The target was a protein annotated as thioredoxin, possibly a single domain of it. Its binding site lay mainly on helices, bordered by loops and strands, and mixed aromatic and aliphatic side chains with many acidic ones.

The target sequence was: MKFEQPDDIQLDGLAERLDGLEETWGNALEKNLIEMNLDPNLKHSVIFIDNLETRVFCCEECDHWRRVEIRVYNEIADRKMCEDCDENY

The starting design, a 67-residue minibinder, was: SRLARLRAVLERQLAALSEAMPPEDARRYVRYFTRDFEFAARRGDFEEIETVLGDVEEAIEIARAEQ

A model of the two together, with the target as the first chain:
């Protein structure tokens, strides 16, 4: 199944909505895609996920959506996290 | 326990999902769905856990339809 992909403006807007949320990956995407009049099934599109992941990610340490610009690898935890969480190590 | 049964369901679903798509794509979805499950589990939110399991089933259906 092929999905009509959001453009960069739509992806940037979605990232802005997600940044800072403490919410499951699935619900955050579905709710915000619907609010932007985009197909909520985009969360099942690898192309969409690749495009979104250039902008935001879910920090596994604090469970918040964050900008990728503050993403770092923490060798103690052996995983990626936001800089705020990394500072606690 | 209820949580243990639901976790076993998730594991079976994620195995089925992994068989339905390329390994790299599967690994990414497994990471996201596992995170969502644990997020809900830490809060004791079984309704949200059931939602996560439903999302995995939907992902499996979509992945199989694309084969």
């Amino acid at each position: 199944m092929k999905f009509e992909q959001p453009d960069d403006i739509q992806l940037d807007g979605l990232a802005e909505r997600l940044d800072g949320l403490e919410e499951t990956w699935g619900n955050a995407l579905e709710k915000n895609l619907i609010e932007m009049n985009l197909d909520p099934n985009l969360k099942h599109s690898v192309i969409f996920i690749d495009n979104l992941e250039t902008r935001v990610f879910c920090c596994e340490e604090c469970d918040h959506w964050r900008r990728v610009e503050i993403r770092v690898y923490n060798e103690i935890a052996d995983r990626k996290m936001c800089e705020d969480c990394d500072e606690n190590y | 326990s209820r949580l243990a049964r639901l976790r076993a369901v998730l594991e079976r679903q994620l195995a089925a999902l992994s068989e339905a798509m390329p390994p790299e794509d599967a690994r990414r979805y497994v990471r996201y769905f596992t995170r969502d499950f644990e997020f809900a589990a830490r809060r004791g939110d079984f309704e949200e856990i059931e939602t996560v399991l439903g999302d995995v089933e939907e992902a499996i259906e979509i992945a199989r339809a694309e084969q």

All structures and binding effects described here were computed, and experiments would be needed to confirm them. In the starting complex, the binder's second helix lay across target Trp25 and Ile49, while its third helix passed target Lys43 and His44. Each mutant was made from, and compared with, the best design so far, termed the parent. Substitutions always refer to the binder.

The first mutant combined p.Tyr32Ile and p.Arg42Asp in helix 2 with p.Glu58Gln in helix 3. Tyr32 had rested against target Trp25 and hydrogen-bonded to target Glu53, Arg42 had formed a salt bridge with target Asp63, and Glu58 had touched target His44. Its predicted affinity was lower than the parent's. Ile32 retained only the tryptophan contact, Asp42 had no stable partner, Gln58 merely grazed the target, and binder Phe33 came away from Trp25. The lost polar interactions may have mattered, but no single substitution could be blamed.

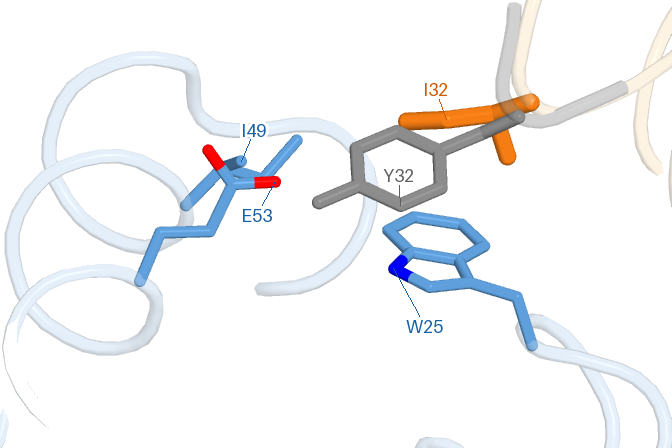
The p.Tyr32Ile substitution, with the old side chain in gray, the new one in orange, and target Trp25, Ile49 and Glu53 in blue. Dashes in these pictures mark polar contacts in a single prediction; the text goes by what most predictions agree on, which may be fewer bonds.

The next mutant carried p.Phe33Tyr and p.Arg35Gln in helix 2 and p.Ala59Gly in helix 3. Phe33 had contacted target Trp25, Arg35 had touched target Cys58 and paired with target Asp63, and Ala59 had brushed target His44. Our model estimated that the combination boosted binding, and it became the parent. Tyr33 kept the tryptophan contact and added a hydrogen bond to His44, Gln35 hydrogen-bonded to Asp63 and the backbone of target Cys59, and Gly59 remained marginal. The gain could not be apportioned among these changes.

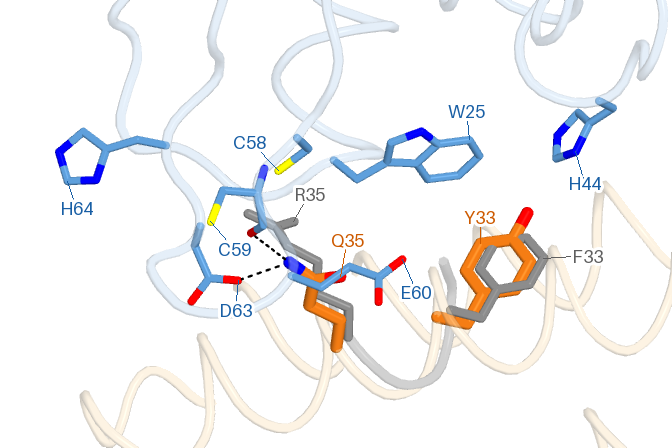
The p.Arg35Gln and p.Phe33Tyr substitutions, with target Trp25, His44, Cys58, Cys59 and Asp63.

Another set joined p.Arg28Phe and p.Arg31Lys in helix 2 to p.Glu48His in helix 3. Arg28 had lain against target Ile49 and formed salt bridges with target Asp50 and Glu53, Arg31 had paired with target Glu60, and Glu48 had hydrogen-bonded to target Thr24. This set underperformed the parent in the predictions. Phe28 met target Val46, Lys31 scarcely reached the target, and binder Gln35 changed partners. Although His48 hydrogen-bonded to target Thr24 and Asn27, the loss of charge pairing with the acidic surface plausibly outweighed this.

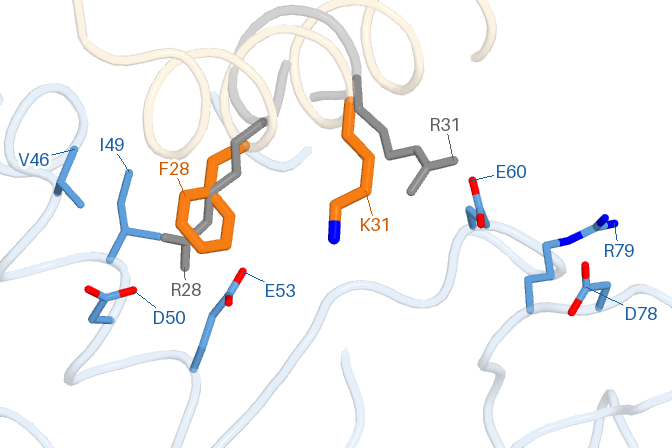
The p.Arg28Phe and p.Arg31Lys substitutions, with target Val46, Ile49, Asp50, Glu53 and Glu60.

The substitution p.Arg28Tyr changed only the arginine that bridged target Asp50 and Glu53. With it in place, predicted binding fell. Tyr28 lay against target Val46 and Ile49 and hydrogen-bonded to Asp50, while binder Gln35 exchanged its bond to target Asp63 for one to the target backbone. A neutral ring, even with a hydroxyl, seemed a poor replacement for a positive charge beside these carboxylates.

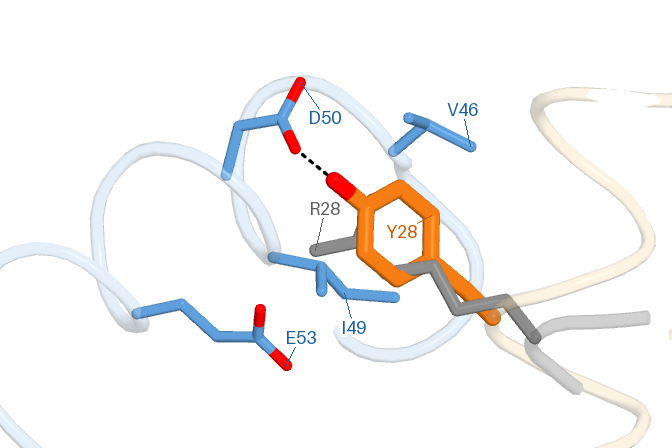
The p.Arg28Tyr substitution beside target Val46, Ile49, Asp50 and Glu53.

The reversion p.Tyr33Phe removed the hydroxyl from a side chain that touched target Trp25 and hydrogen-bonded to target His44. In the modelled complex, this was an essentially affinity-neutral change, and the parent was retained. Phe33 still met the tryptophan without the hydrogen bond. That bond therefore appeared to contribute little, and probably did not by itself explain the earlier gain.

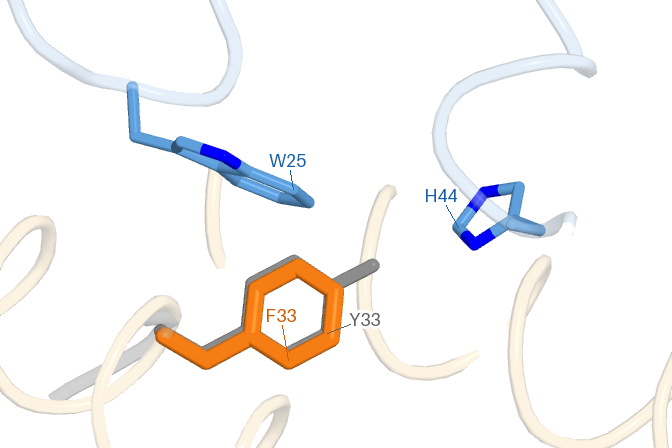
The p.Tyr33Phe substitution beside target Trp25 and His44.

At the neighbouring position, p.Tyr32Val replaced the ring that lay on target Trp25 and hydrogen-bonded to target Glu53. Judging by the prediction, this mutant's affinity was lower than the parent's. Val32 still touched the tryptophan but could not bond to Glu53. Binder Arg28 also lost its salt bridge to that glutamate, and binder Tyr29 lost contact with Trp25, suggesting that Tyr32 helped to seat the surrounding helix.

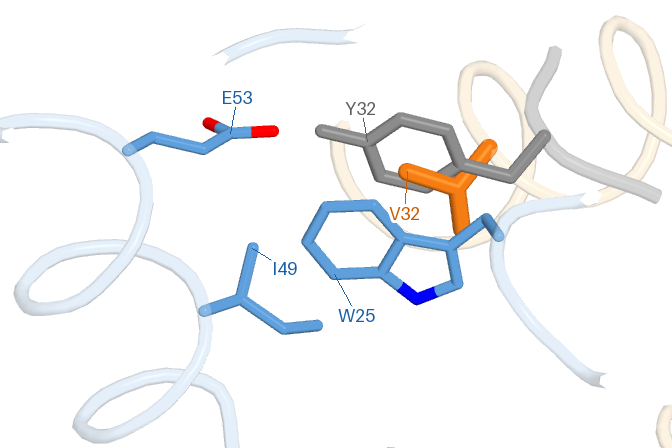
The p.Tyr32Val substitution with target Trp25, Ile49 and Glu53.

In p.Tyr33Ala, the side chain contacting target Trp25 and His44 was reduced to a methyl group. Our model estimated that this diminished binding. Ala33 made no lasting contact with the target, and binder Arg28 and Tyr29 traded some of their contacts for others. Set beside the phenylalanine result, this pointed to the ring as the useful part of Tyr33.

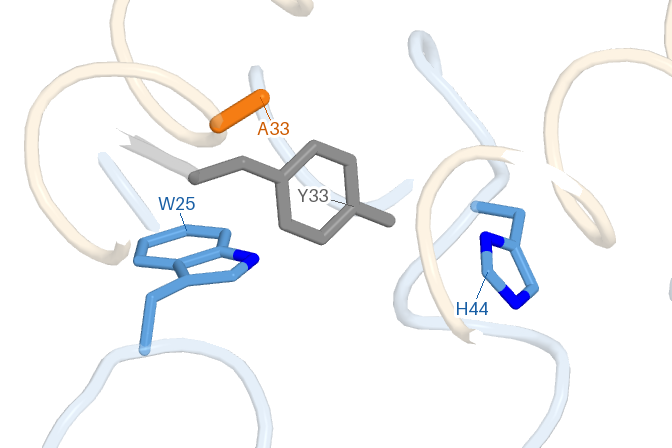
The p.Tyr33Ala substitution beside target Trp25 and His44.

The substitution p.Asp36Arg reversed a charge in helix 2, where the aspartate had nestled against target Thr24 and Trp25 and hydrogen-bonded to the backbone of target Trp25 and Gly26. The mutant was predicted to underperform the parent by a wide margin. It could not be placed reliably on the target, so its contacts were unknown. A short carboxylate is well suited to accepting hydrogen bonds from backbone amides, and arginine, a much longer donor, probably could neither replace them nor fit.

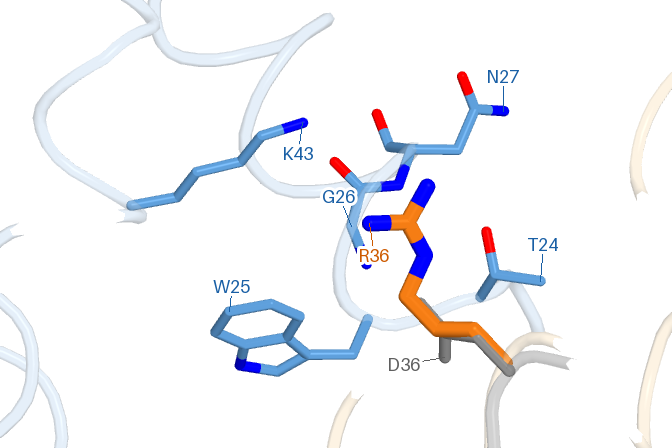
The p.Asp36Arg mutant laid onto the parent's pose, with target Thr24, Trp25, Gly26, Asn27 and Lys43.

Near the end of helix 3, p.Glu66Ala shortened a side chain that leaned on target Met1. With alanine in place, computed binding stayed about level, and the parent was kept. Ala66 hardly reached the methionine, which implied that this peripheral contact was dispensable.

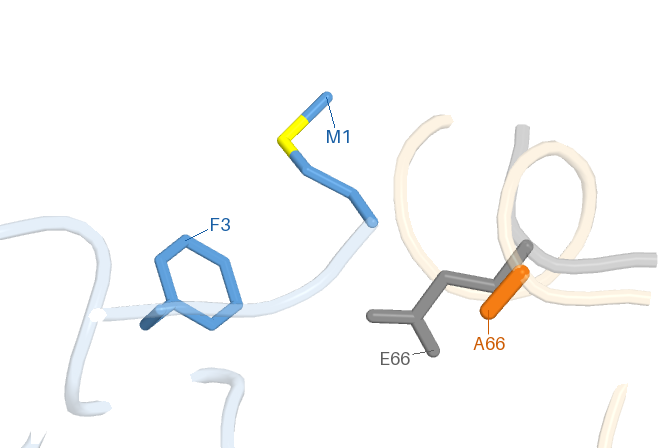
The p.Glu66Ala substitution near target Met1 and Phe3.

One turn earlier, p.Ile62Leu altered a residue in contact with target Phe3, Asn41 and His44. For the binder in complex with the target, the change was predicted to be roughly affinity-neutral, and it was not adopted. Leu62 kept the histidine contact and reached target Met1 in place of the others, so the branching of the side chain seemed unimportant.

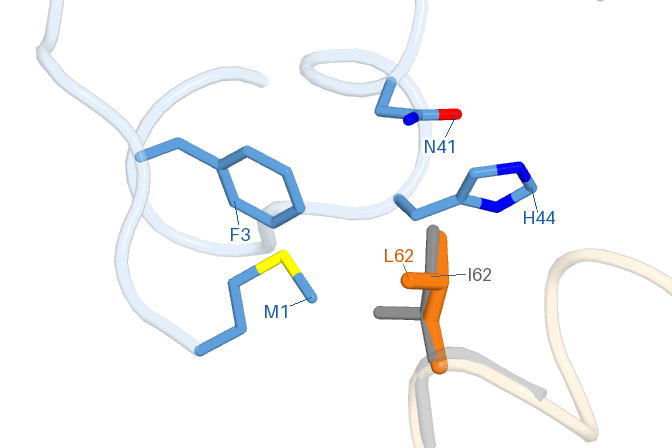
The p.Ile62Leu substitution with target Met1, Phe3, Asn41 and His44.

The substitution p.Tyr33Met put a flexible thioether in place of the ring beside target Trp25 and His44. This mutant's modelled affinity was far lower than the parent's. Met33 still touched the tryptophan, but binder Arg28 lost its salt bridge to target Glu53, and binder Tyr29 lost its bonds to the backbone of target Lys43 and His44. A rigid ring may have supported these neighbours, although the contacts did not explain why methionine cost more than alanine.

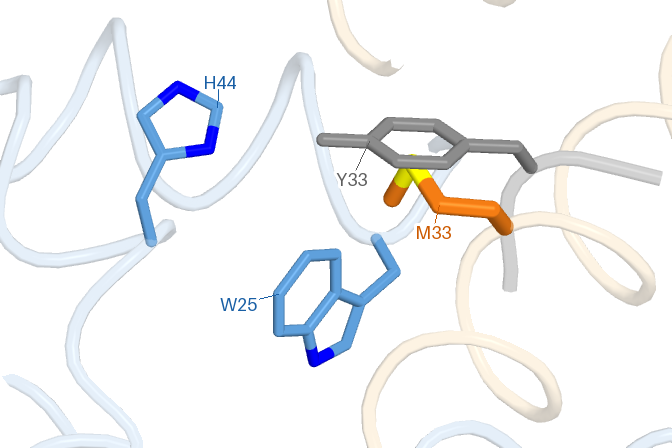
The p.Tyr33Met substitution beside target Trp25 and His44.

In p.Ile62Val, the side chain touching target Phe3, Asn41 and His44 became one carbon smaller. Our model estimated that binding was essentially unchanged, and isoleucine was retained. Val62 still met Phe3 and His44, consistent with a position that accepted several aliphatic shapes.

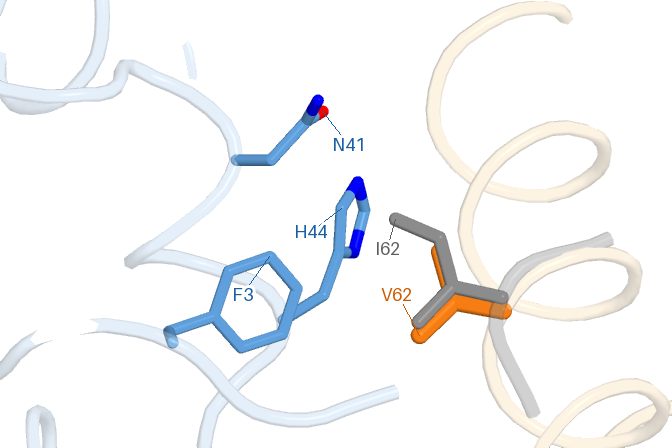
The p.Ile62Val substitution with target Phe3, Asn41 and His44.

Also in helix 3, p.Asp55Ile replaced an aspartate that formed a salt bridge with target Lys43 and lay near the like charge of target Glu30. The mutant outperformed the parent in the predictions and succeeded it. Ile55 fitted against target Gly26 and Lys43, and binder Glu58 took over the salt bridge, although binder Glu48 lost its bond to target Thr24 and binder Glu66 left target Met1. The gain probably came from exchanging repulsion for nonpolar packing while the lysine stayed paired.

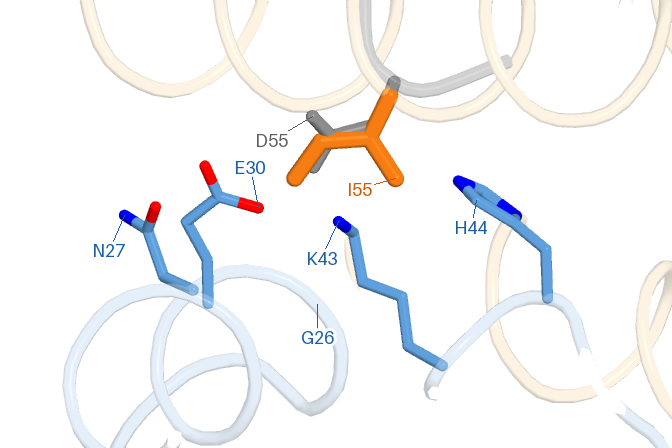
The p.Asp55Ile substitution with target Gly26, Asn27, Glu30, Lys43 and His44.

In helix 2 of this new parent, p.Tyr29Val replaced a tyrosine that lay among target Trp25, His44 and Ile49 and hydrogen-bonded to the target backbone at Lys43 and His44. With valine in place, predicted binding fell. Val29 only skimmed target His44, Val46 and Ile49. It was presumably too short to fill the space, and it had no hydroxyl to offer the backbone.

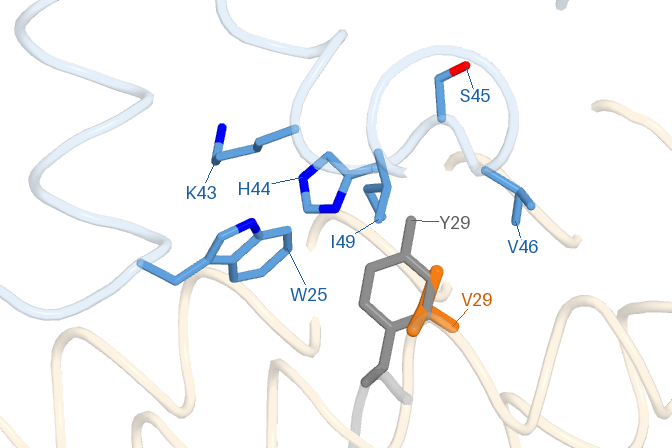
The p.Tyr29Val substitution with target Trp25, Lys43, His44, Val46 and Ile49.

The substitution p.Ile55Pro changed the helix 3 residue now resting on target Gly26 and Lys43. In the modelled complex, it was an affinity-reducing change. Pro55 touched only the lysine, while binder Tyr33 lost its bond to target His44 and binder Glu48 parted from target Thr24. Proline lacks the amide hydrogen needed within a helix, so local distortion may have compounded the reduced packing.

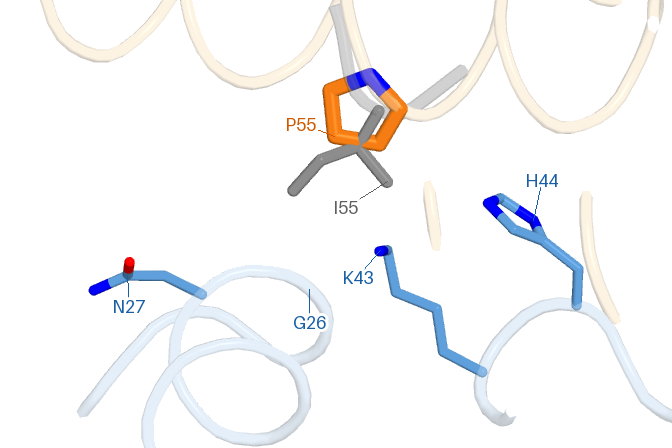
The p.Ile55Pro substitution with target Gly26, Asn27, Lys43 and His44.

The adjacent substitution p.Gly54Arg added a long, charged side chain where glycine had made no persistent target contact. The mutant's predicted affinity was higher than the parent's, and it was kept. Arg54 formed a salt bridge with target Glu30, and binder Glu66 regained contact with target Met1. The new charge pair was the likely cause, though replacing glycine may also have steadied helix 3.

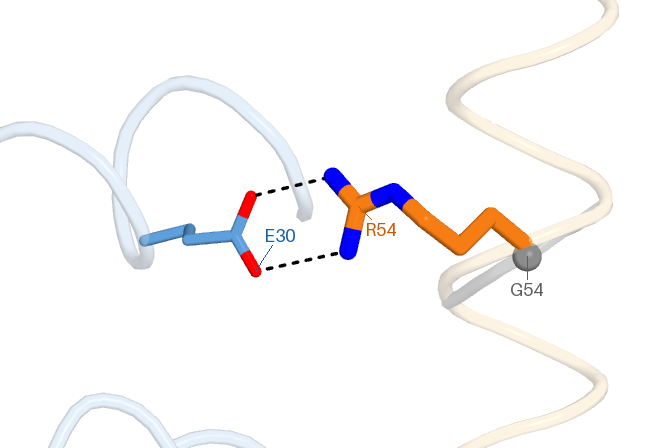
The p.Gly54Arg substitution beside target Glu30.

This mutant was the best design overall, carrying p.Phe33Tyr, p.Arg35Gln, p.Gly54Arg, p.Asp55Ile and p.Ala59Gly. It was predicted to bind far better than the starting design, and its interface was modelled with confidence.

Its sequence was: SRLARLRAVLERQLAALSEAMPPEDARRYVRYYTQDFEFAARRGDFEEIETVLRIVEEGIEIARAEQ

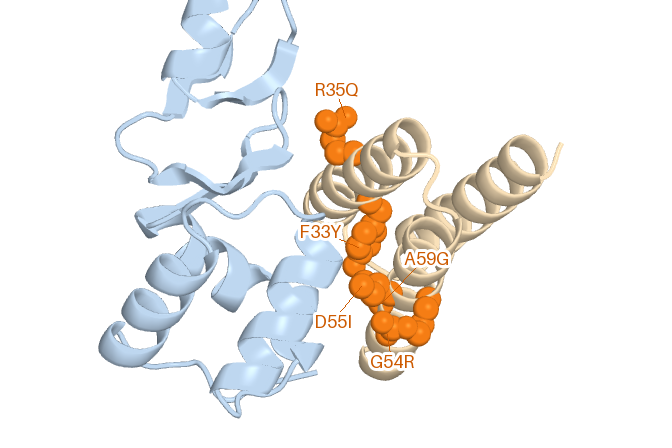
The whole final complex, with the target in pale blue, the binder in pale orange, and side chains that differ from the start as orange spheres.

Taken together, the predictions favoured a binder whose second helix gathered aromatic rings around target Trp25. Tyrosine suited binder positions 29 and 32, where it combined packing with hydrogen bonding, and either tyrosine or phenylalanine served at position 33. Beside this cluster, they favoured binder Asp36 against the backbone of target Trp25 and Gly26, and binder Arg28 facing target Asp50 and Glu53. Binder Arg31 and Arg42 also paired with target acids, but like Gln35 and Gly59 they were never tested alone.

On the binder's third helix, the predictions favoured arginine at position 54, opposite target Glu30, and nonpolar isoleucine at 55, with binder Glu58 pairing with target Lys43. Position 62 accepted isoleucine, leucine or valine, and position 66 did not need its glutamate. The predictions argued against non-aromatic replacements in the cluster, neutral rings at 28, and aspartate or proline at 55, and most strongly against methionine at 33 and arginine at 36.